The target was the carrier domain-containing protein from Stenotrophomonas.

Target sequence: MNTELNLQDLRRLTAAHLGRPLEEIGSQQRLVEDLEIDSLEMHALLIQIEEAGGTLPDAEALRDVVTLADLYRAMVGPDAPPWSA

Starting nanobody, numbered sequentially rather than by an antibody scheme: DVQLVESGGGSVQAGGSLRLSCAASGKTDGIYLMGWFRQAPGKEREGVAAGWTSDGDTYYADSVKGRFTVSLDNAENTVYLQMNSLKPEDTALYYCAAEVELIDSYGLIEDVLYWGQGTQVTVSS

Predicted complex (target, then binder):
Amino acid sequence: MNTELNLQDLRRLTAAHLGRPLEEIGSQQRLVEDLEIDSLEMHALLIQIEEAGGTLPDAEALRDVVTLADLYRAMVGPDAPPWSA
Amino acid sequence: DVQLVESGGGSVQAGGSLRLSCAASGKTDGIYLMGWFRQAPGKEREGVAAGWTSDGDTYYADSVKGRFTVSLDNAENTVYLQMNSLKPEDTALYYCAAEVELIDSYGLIEDVLYWGQGTQVTVSS
């Protein structure tokens, strides 16, 4: 699995995708309740992530994702280094 | 700001054990990941073990799996590294690290990685 895209890269990608300043996009914010990402917007975000070189989690892994950090953890898996830098 | 203070380093014979501790102080509310790196002479700093504060999930480098155990005490903002079955190749300066989400009074968010000063672990054969 390619893990070159770290958590801060995901924050930046998400901010760019939403058209919002990076400082409004926190790794611990909830995707739906705080960032207002519905299922259609989530699909669009996942496409942007894959185009940037990220590995997408399967649909089962996505069911337990609540925060942006949860999405990151689902993308890289439990054996990948967790550090943002 | 967050300050990290490591302790517990020292010298042991191969096969021995050491327990490292790292206490965080300052703006600790936003700590979401704590763990350990190490740097041996002539080598790059490498991640050793880490724990997520939200659910206690852990990460270990392959070279230490089964021998090292990371644990967190969220109430004390402290991370521990229990190092068993130590080998000479574990000799390194061990750094505590914490990733912190900082939110200012205006709601602006920044993620920052903080480092301790390091504690030396020396394993002799």

All structures and binding outcomes here were predicted by computation, not measured.

## Mutant 1: L33E, Y59H, E101D

The edits L33E, Y59H and E101D involved all three binding loops. Binder L33 had rested on target P82 and W83, Y59 had lain along target D79 to P82, and E101 had hydrogen-bonded to the target backbone at S27 and Q28. The mutant was predicted to bind less tightly than the starting design, which remained the current lead. It could not be placed reliably on the target, though a charge beside nonpolar rings was one plausible cost.

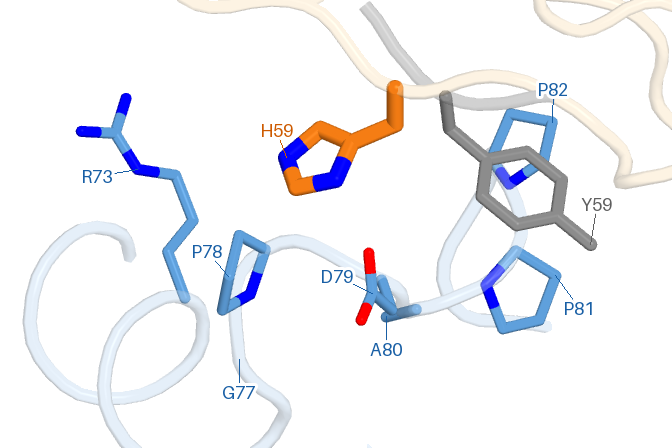
The Y59H site near target D79 to P82, with the old side chain gray, the new one orange and target residues blue. In every panel, a dashed line is a polar contact in that particular model; the text follows the consensus of the predictions, so the two can differ.

## Mutant 2: L33F, G107W, I109Q

L33F enlarged the binder residue on target P82 and W83, and G107W replaced a glycine that grazed target E23. I109Q changed a residue that lay on target G26 and Q29 and hydrogen-bonded through its backbone to target R11 and E23. Predicted binding worsened. No dependable complex emerged, so crowding by the new rings could not be separated from loss of the isoleucine.

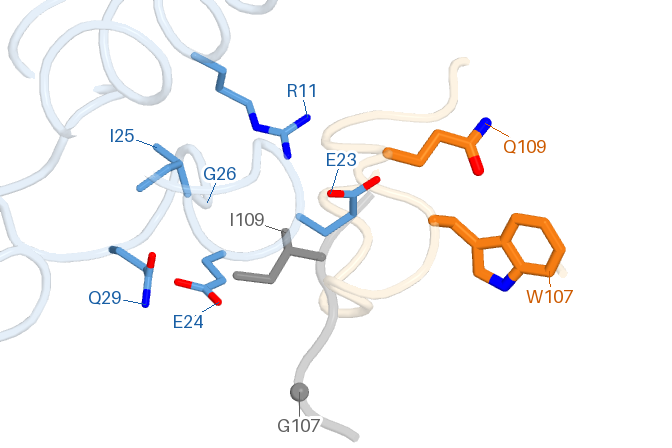
I109Q and G107W, laid onto the earlier design's pose, near target R11, E23, G26 and Q29.

## Mutant 3: Y32L

The binder was altered by Y32L in CDR1, where the tyrosine had pressed against target L7 and Q28. Its predicted grip was thereby loosened. The mutant's position on the target was uncertain, but this lone edit suggested that hydrophobicity could not stand in for tyrosine's ring and hydroxyl.

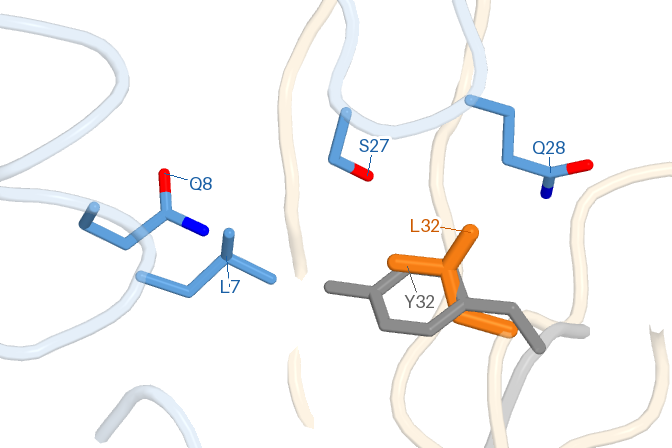
Y32L beside target L7, Q8, S27 and Q28.

## Mutant 4: G35I, E99L, G107Y

G35I and G107Y replaced binder glycines at the margins of target W83 and E23, respectively, while E99L removed a glutamate that touched target W83 and hydrogen-bonded to S84. The edits left the modelled hold looser than the current lead's. With no trustworthy structure, the cause remained open.

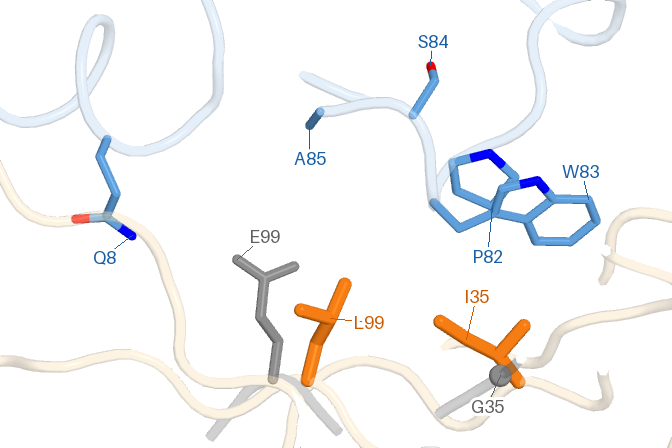
E99L and G35I near target W83 and S84.

## Mutant 5: D57S, I103T, L113E

D57S changed a CDR2 aspartate salt-bridged to target R73, I103T a CDR3 residue without lasting contact, and L113E a leucine against target W83. Introduced into this binder, they were predicted to be roughly neutral, and were not carried forward.

Binder S57 only brushed R73, T103 and E113 held no stable contact, and packing around W83 thinned. Binder S54 gained a hydrogen bond to R73 and Y59 reached W83, which may have compensated.

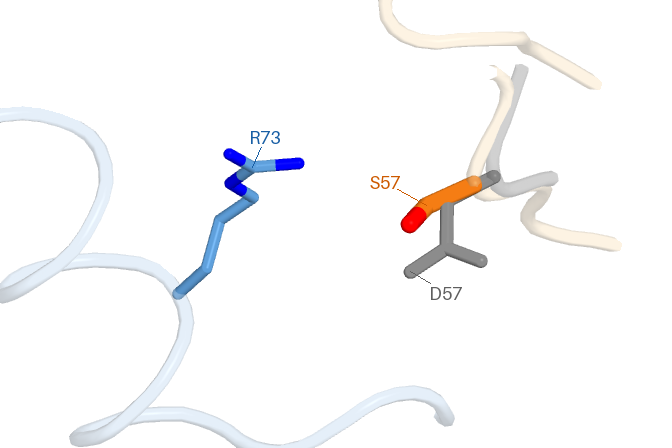
D57S beside target R73.

## Mutant 6: Y32D

Y32D put a short acid in place of the binder ring lying on target L7 and Q28. With it swapped in, the nanobody ended up a weaker predicted binder. Its placement was unresolved, but aspartate probably offered too little surface to cover the target's leucine.

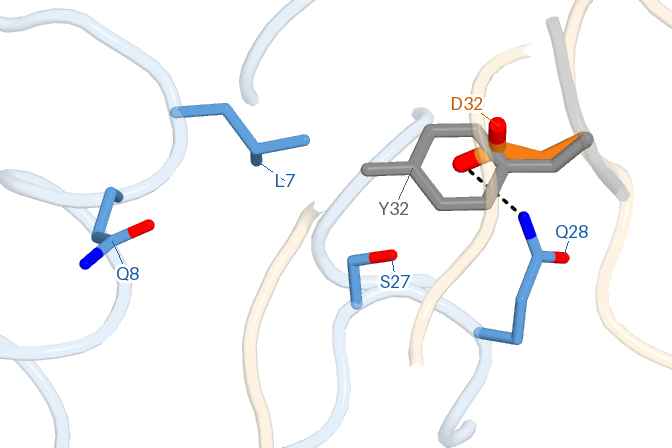
Y32D beside target L7, Q8, S27 and Q28.

## Mutant 7: E99T, G107N, E110Q

E99T, G107N and E110Q all fell in CDR3. Binder E99 had engaged target W83 and S84, whereas G107 and E110 had only skimmed target E23 and R11, respectively. The modelled complex was less tight than the current lead's. Its geometry was too uncertain to explain why.

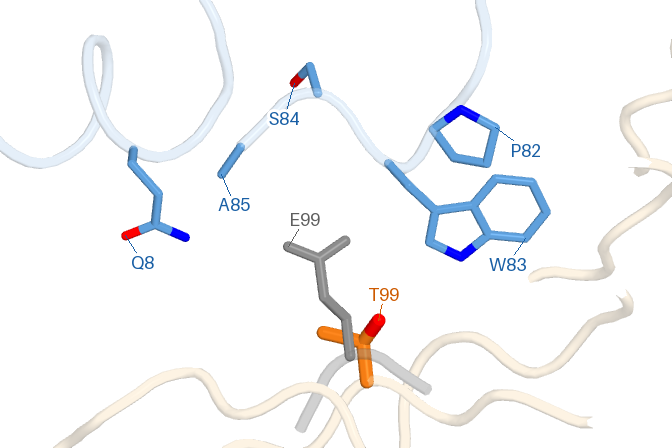
E99T near target W83 and S84.

## Mutant 8: E99M, D111E

E99M replaced the CDR3 glutamate at target W83 and S84. D111E lengthened an aspartate that had hydrogen-bonded to target Q8 and S27 and touched R11. Predicted binding improved greatly, and this mutant became the current lead.

Binder M99 gave up the bonds to S84 but stayed against W83. E111 kept the aspartate's hydrogen bonds and also reached the backbone of target S27, while binder F37 and W115 gained contact with target A85. A nonpolar neighbour for the tryptophan and a longer reach for the acid could each have helped, but neither edit was tested alone.

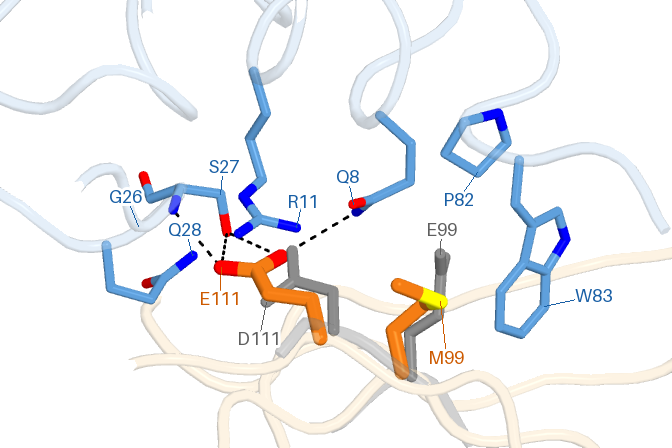
D111E and E99M with target Q8, R11, S27 and W83.

## Mutant 9: Y32F, G35T, Y59N

Y32F removed the hydroxyl from binder Y32, which in the current lead hydrogen-bonded to target S27. G35T added a side chain near target W83, and Y59N shortened the residue spanning target D79 to P82. Together they loosened the predicted grip.

Binder F32 still covered target L7 and Q28 but lacked the hydrogen bond, and N59 retained only P82. T35 met W83, yet binder L33, A97 and M99 lost it. These losses probably outweighed the new packing.

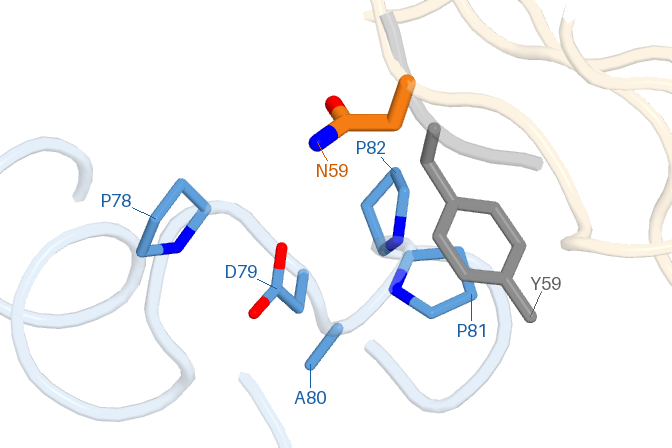
Y59N alongside target P78 to P82.

## Mutant 10: M34Y, W52Y, L108H

M34Y changed a binder residue hardly in contact with target W83, W52Y the CDR2 ring against target R73 and P82, and L108H the leucine on target E23. The set left the computed hold looser than the current lead's.

Each new residue kept its predecessor's partners, so direct contacts did not explain the result. The cost may have arisen elsewhere, as binder E111 lost its hydrogen bond to target Q8, and F37 and A97 parted from target A85 and W83, respectively.

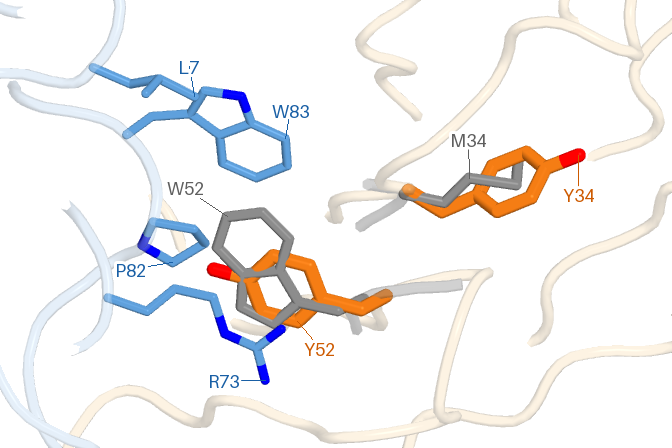
W52Y and M34Y near target R73, P82 and W83.

## Mutant 11: L33I, G107L

L33I moved the branch point of the binder side chain on target P82 and W83, and G107L replaced the glycine just within reach of target E23. The pair was a predicted setback for binding.

Binder I33 kept both partners and L107 found no consistent one, leaving little explanation in the contacts. Every mutant that replaced G107 fared worse, so CDR3 may have needed glycine's backbone freedom, although other edits were always present.

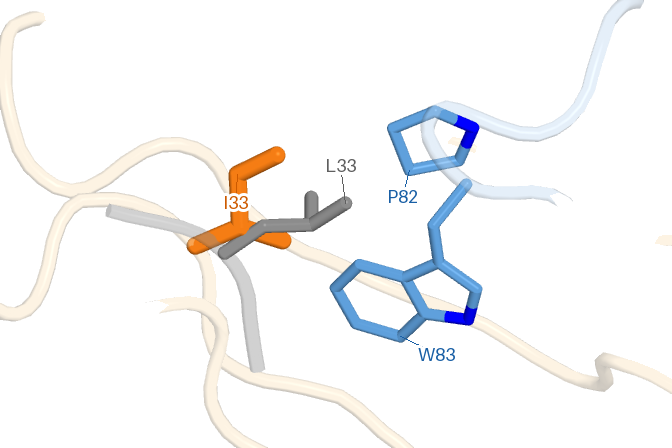
L33I beside target P82 and W83.

## Mutant 12: L33M, W52T

L33M changed the binder leucine on target P82 and W83, and W52T removed the indole lying against target R73 and P82. With both swapped in, the nanobody was predicted to be a far weaker binder.

Binder M33 preserved the leucine's contacts, but T52 no longer engaged the target, and Y59 shifted from target D79 toward R73 and P78. Loss of the indole was the likelier cause, since a broad aromatic face suits both arginine and proline.

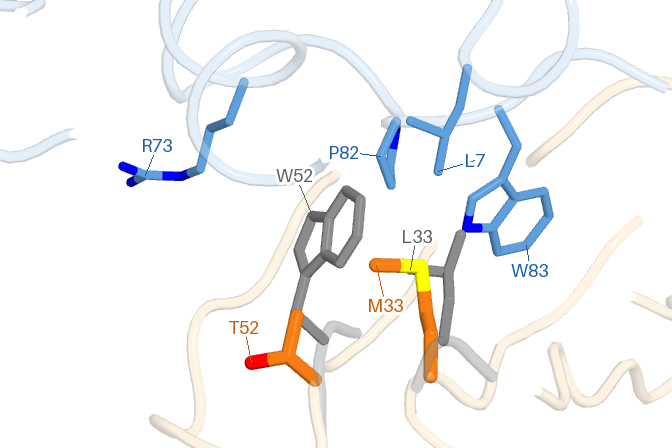
L33M and W52T near target R73, P82 and W83.

## Mutant 13: L33I, A50M, I109H

L33I and A50M altered binder residues bordering target W83. I109H replaced the CDR3 residue that sat on target G26 and Q29 and shared a backbone hydrogen bond with E23. The complex was predicted to be far less tight than the current lead's.

Binder H109 kept those contacts and spread over target E23 to I25, and M50 touched target P82 and W83. However, I33 lost W83 and binder W115 lost target A85. The methionine may have crowded the tryptophan's site, though the contacts did not clearly account for so large a drop.

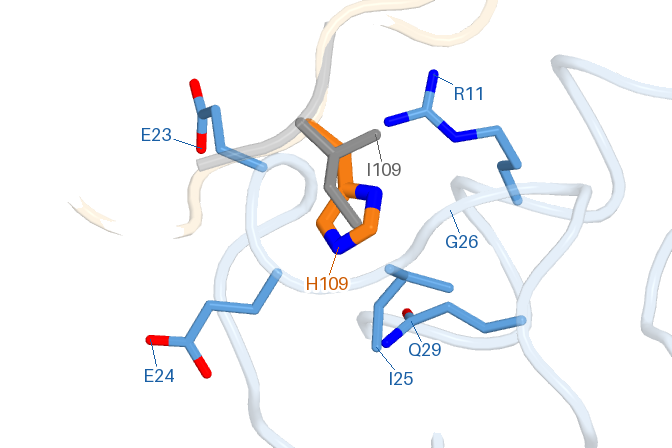
I109H near target E23 to G26 and Q29.

## Mutant 14: Y32R, L108W

Y32R put a positive charge where the binder tyrosine had met target L7, S27 and Q28, and L108W enlarged the residue on target E23. Predicted binding worsened sharply. No reliable arrangement was found. The earlier single edits at position 32 cast suspicion on Y32R, without clearing L108W.

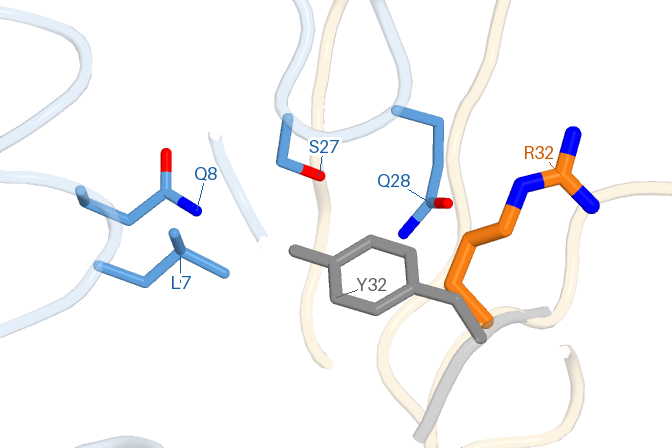
Y32R beside target L7, Q8, S27 and Q28.

## Mutant 15: Y32I, Y59A

The binder was altered by Y32I and Y59A, removing the rings at target L7, S27 and Q28 and along target D79 to P82. Its modelled grip slackened.

Binder I32 held only Q28, and A59 scarcely reached the proline-rich stretch. Binder E101 also lost target G26 and its bond to the Q28 backbone. Both smaller side chains probably left useful surface uncovered.

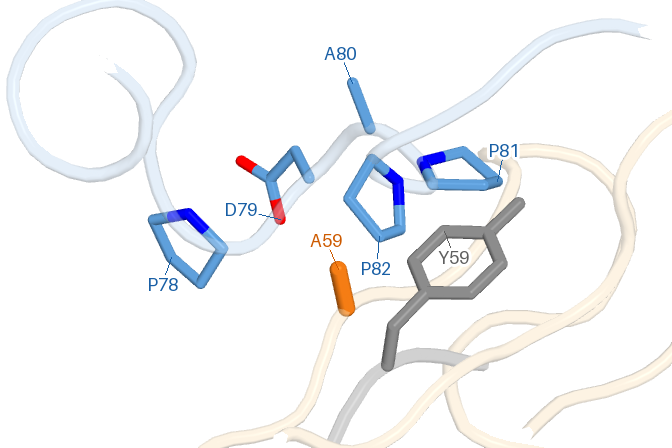
Y59A alongside target P78 to P82.

## Mutant 16: L113Q

L113Q placed an amide near the end of CDR3, where leucine had leaned on target W83. It left the predicted hold tighter, and the mutant became the current lead.

Binder Q113 stayed against W83 and added a hydrogen bond to the backbone of target S84, while W52 gained target L7 and Y72. Glutamine apparently combined packing with a polar contact. Unlike the glutamate in mutant 5, its side chain was uncharged and could donate hydrogen bonds.

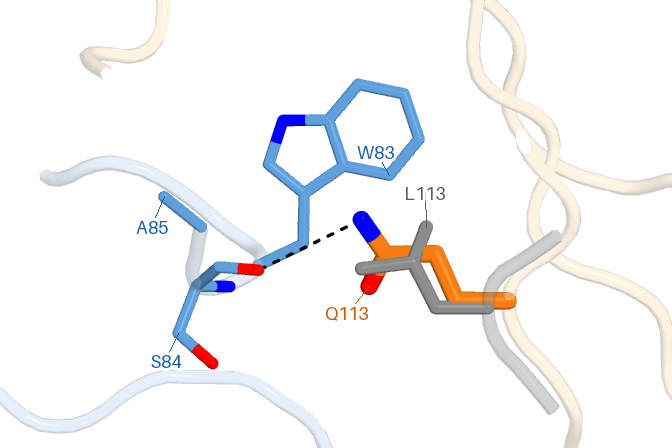
L113Q near target W83, S84 and A85.

## Mutant 17: Y32S

Y32S shrank the binder tyrosine, which now covered target L7 and Q28 and hydrogen-bonded to Q8 and S27. Introduced alone, it was a large setback for predicted binding. The complex could not be modelled with confidence. Serine retained a hydroxyl but presumably lacked the ring needed to fill the site and carry that group to its partners.

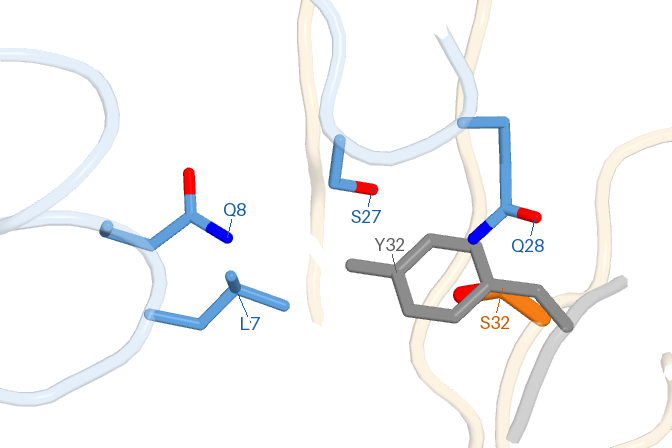
Y32S beside target L7, Q8, S27 and Q28.

## Mutant 18: G35L, E101Q, L102E

G35L added bulk where the binder glycine had only grazed target W83. E101Q neutralised a glutamate hydrogen-bonded to target Q29 and the S27 and Q28 backbone, and L102E changed a residue with no persistent contact. With these swapped in, the nanobody ended up a stronger predicted binder and became the current lead.

Binder L35 settled against W83, while L33 lost that contact and F37 lost target S84 and A85. Q101 kept the backbone bonds and traded Q29 for packing on target G26. E102 remained unengaged, and binder E111 gained a salt bridge to target R11. Better filling beside W83 and the new charge pair may have helped, but no single edit could be credited.

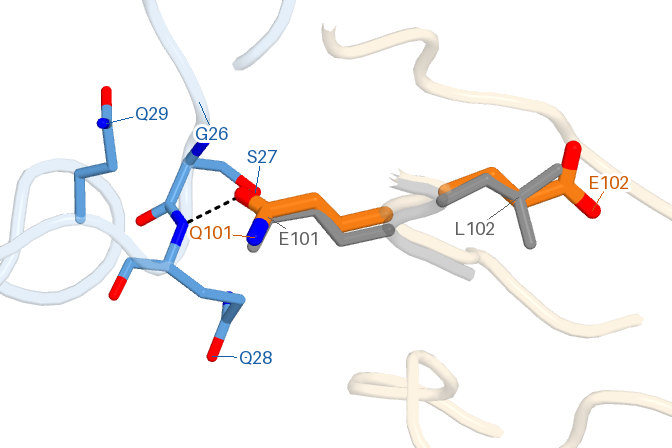
E101Q and L102E near target G26 to Q29.

## The resulting design

The best design overall was mutant 18, which carried G35L, E99M, E101Q, L102E, D111E and L113Q. Its interface was modelled confidently, and it was predicted to bind far better than the start.

Final sequence: DVQLVESGGGSVQAGGSLRLSCAASGKTDGIYLMLWFRQAPGKEREGVAAGWTSDGDTYYADSVKGRFTVSLDNAENTVYLQMNSLKPEDTALYYCAAMVQEIDSYGLIEEVQYWGQGTQVTVSS

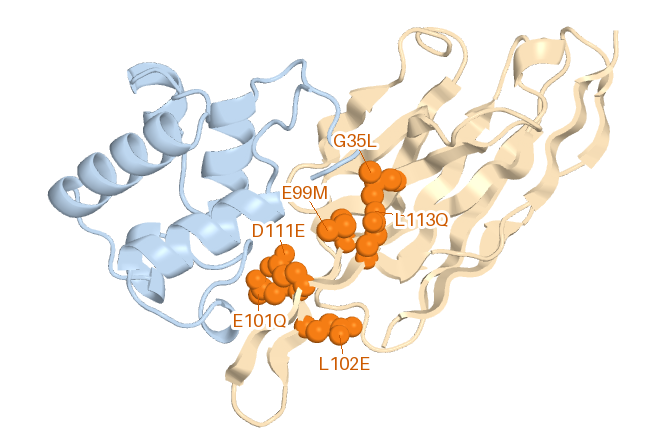
The whole final complex, with the target pale blue, the binder pale orange and side chains that differ from the start as orange spheres.

## What the predictions favored

Around target L7, Q8, R11 and E23 to Q29, the predictions favored packing combined with well-placed hydrogen bonds. Tyrosine at binder position 32 was the clearest preference, since every mutant without it fared worse, including the single edits. The best design also used glutamate at 111 to reach target Q8, R11 and S27, glutamine at 101 against the target backbone, and aliphatic residues at 108 and 109.

Around target R73 and A80 to W83, they favored broad rings at binder 52 and 59 and a nonpolar lining of L33, L35, F37 and A50 for target P82 and W83. Binder D55 and D57 paired with R73, although D57 appeared replaceable. Glutamine at 113 was the only gain isolated by a single edit, and methionine at 99 arrived with the large gain, though neither was among the final model's main contacts.

The changes to avoid were replacing binder Y32 and, on the less direct evidence of combined edits, shrinking W52 or Y59, enlarging A50, or substituting L33, G107, L108 or I109.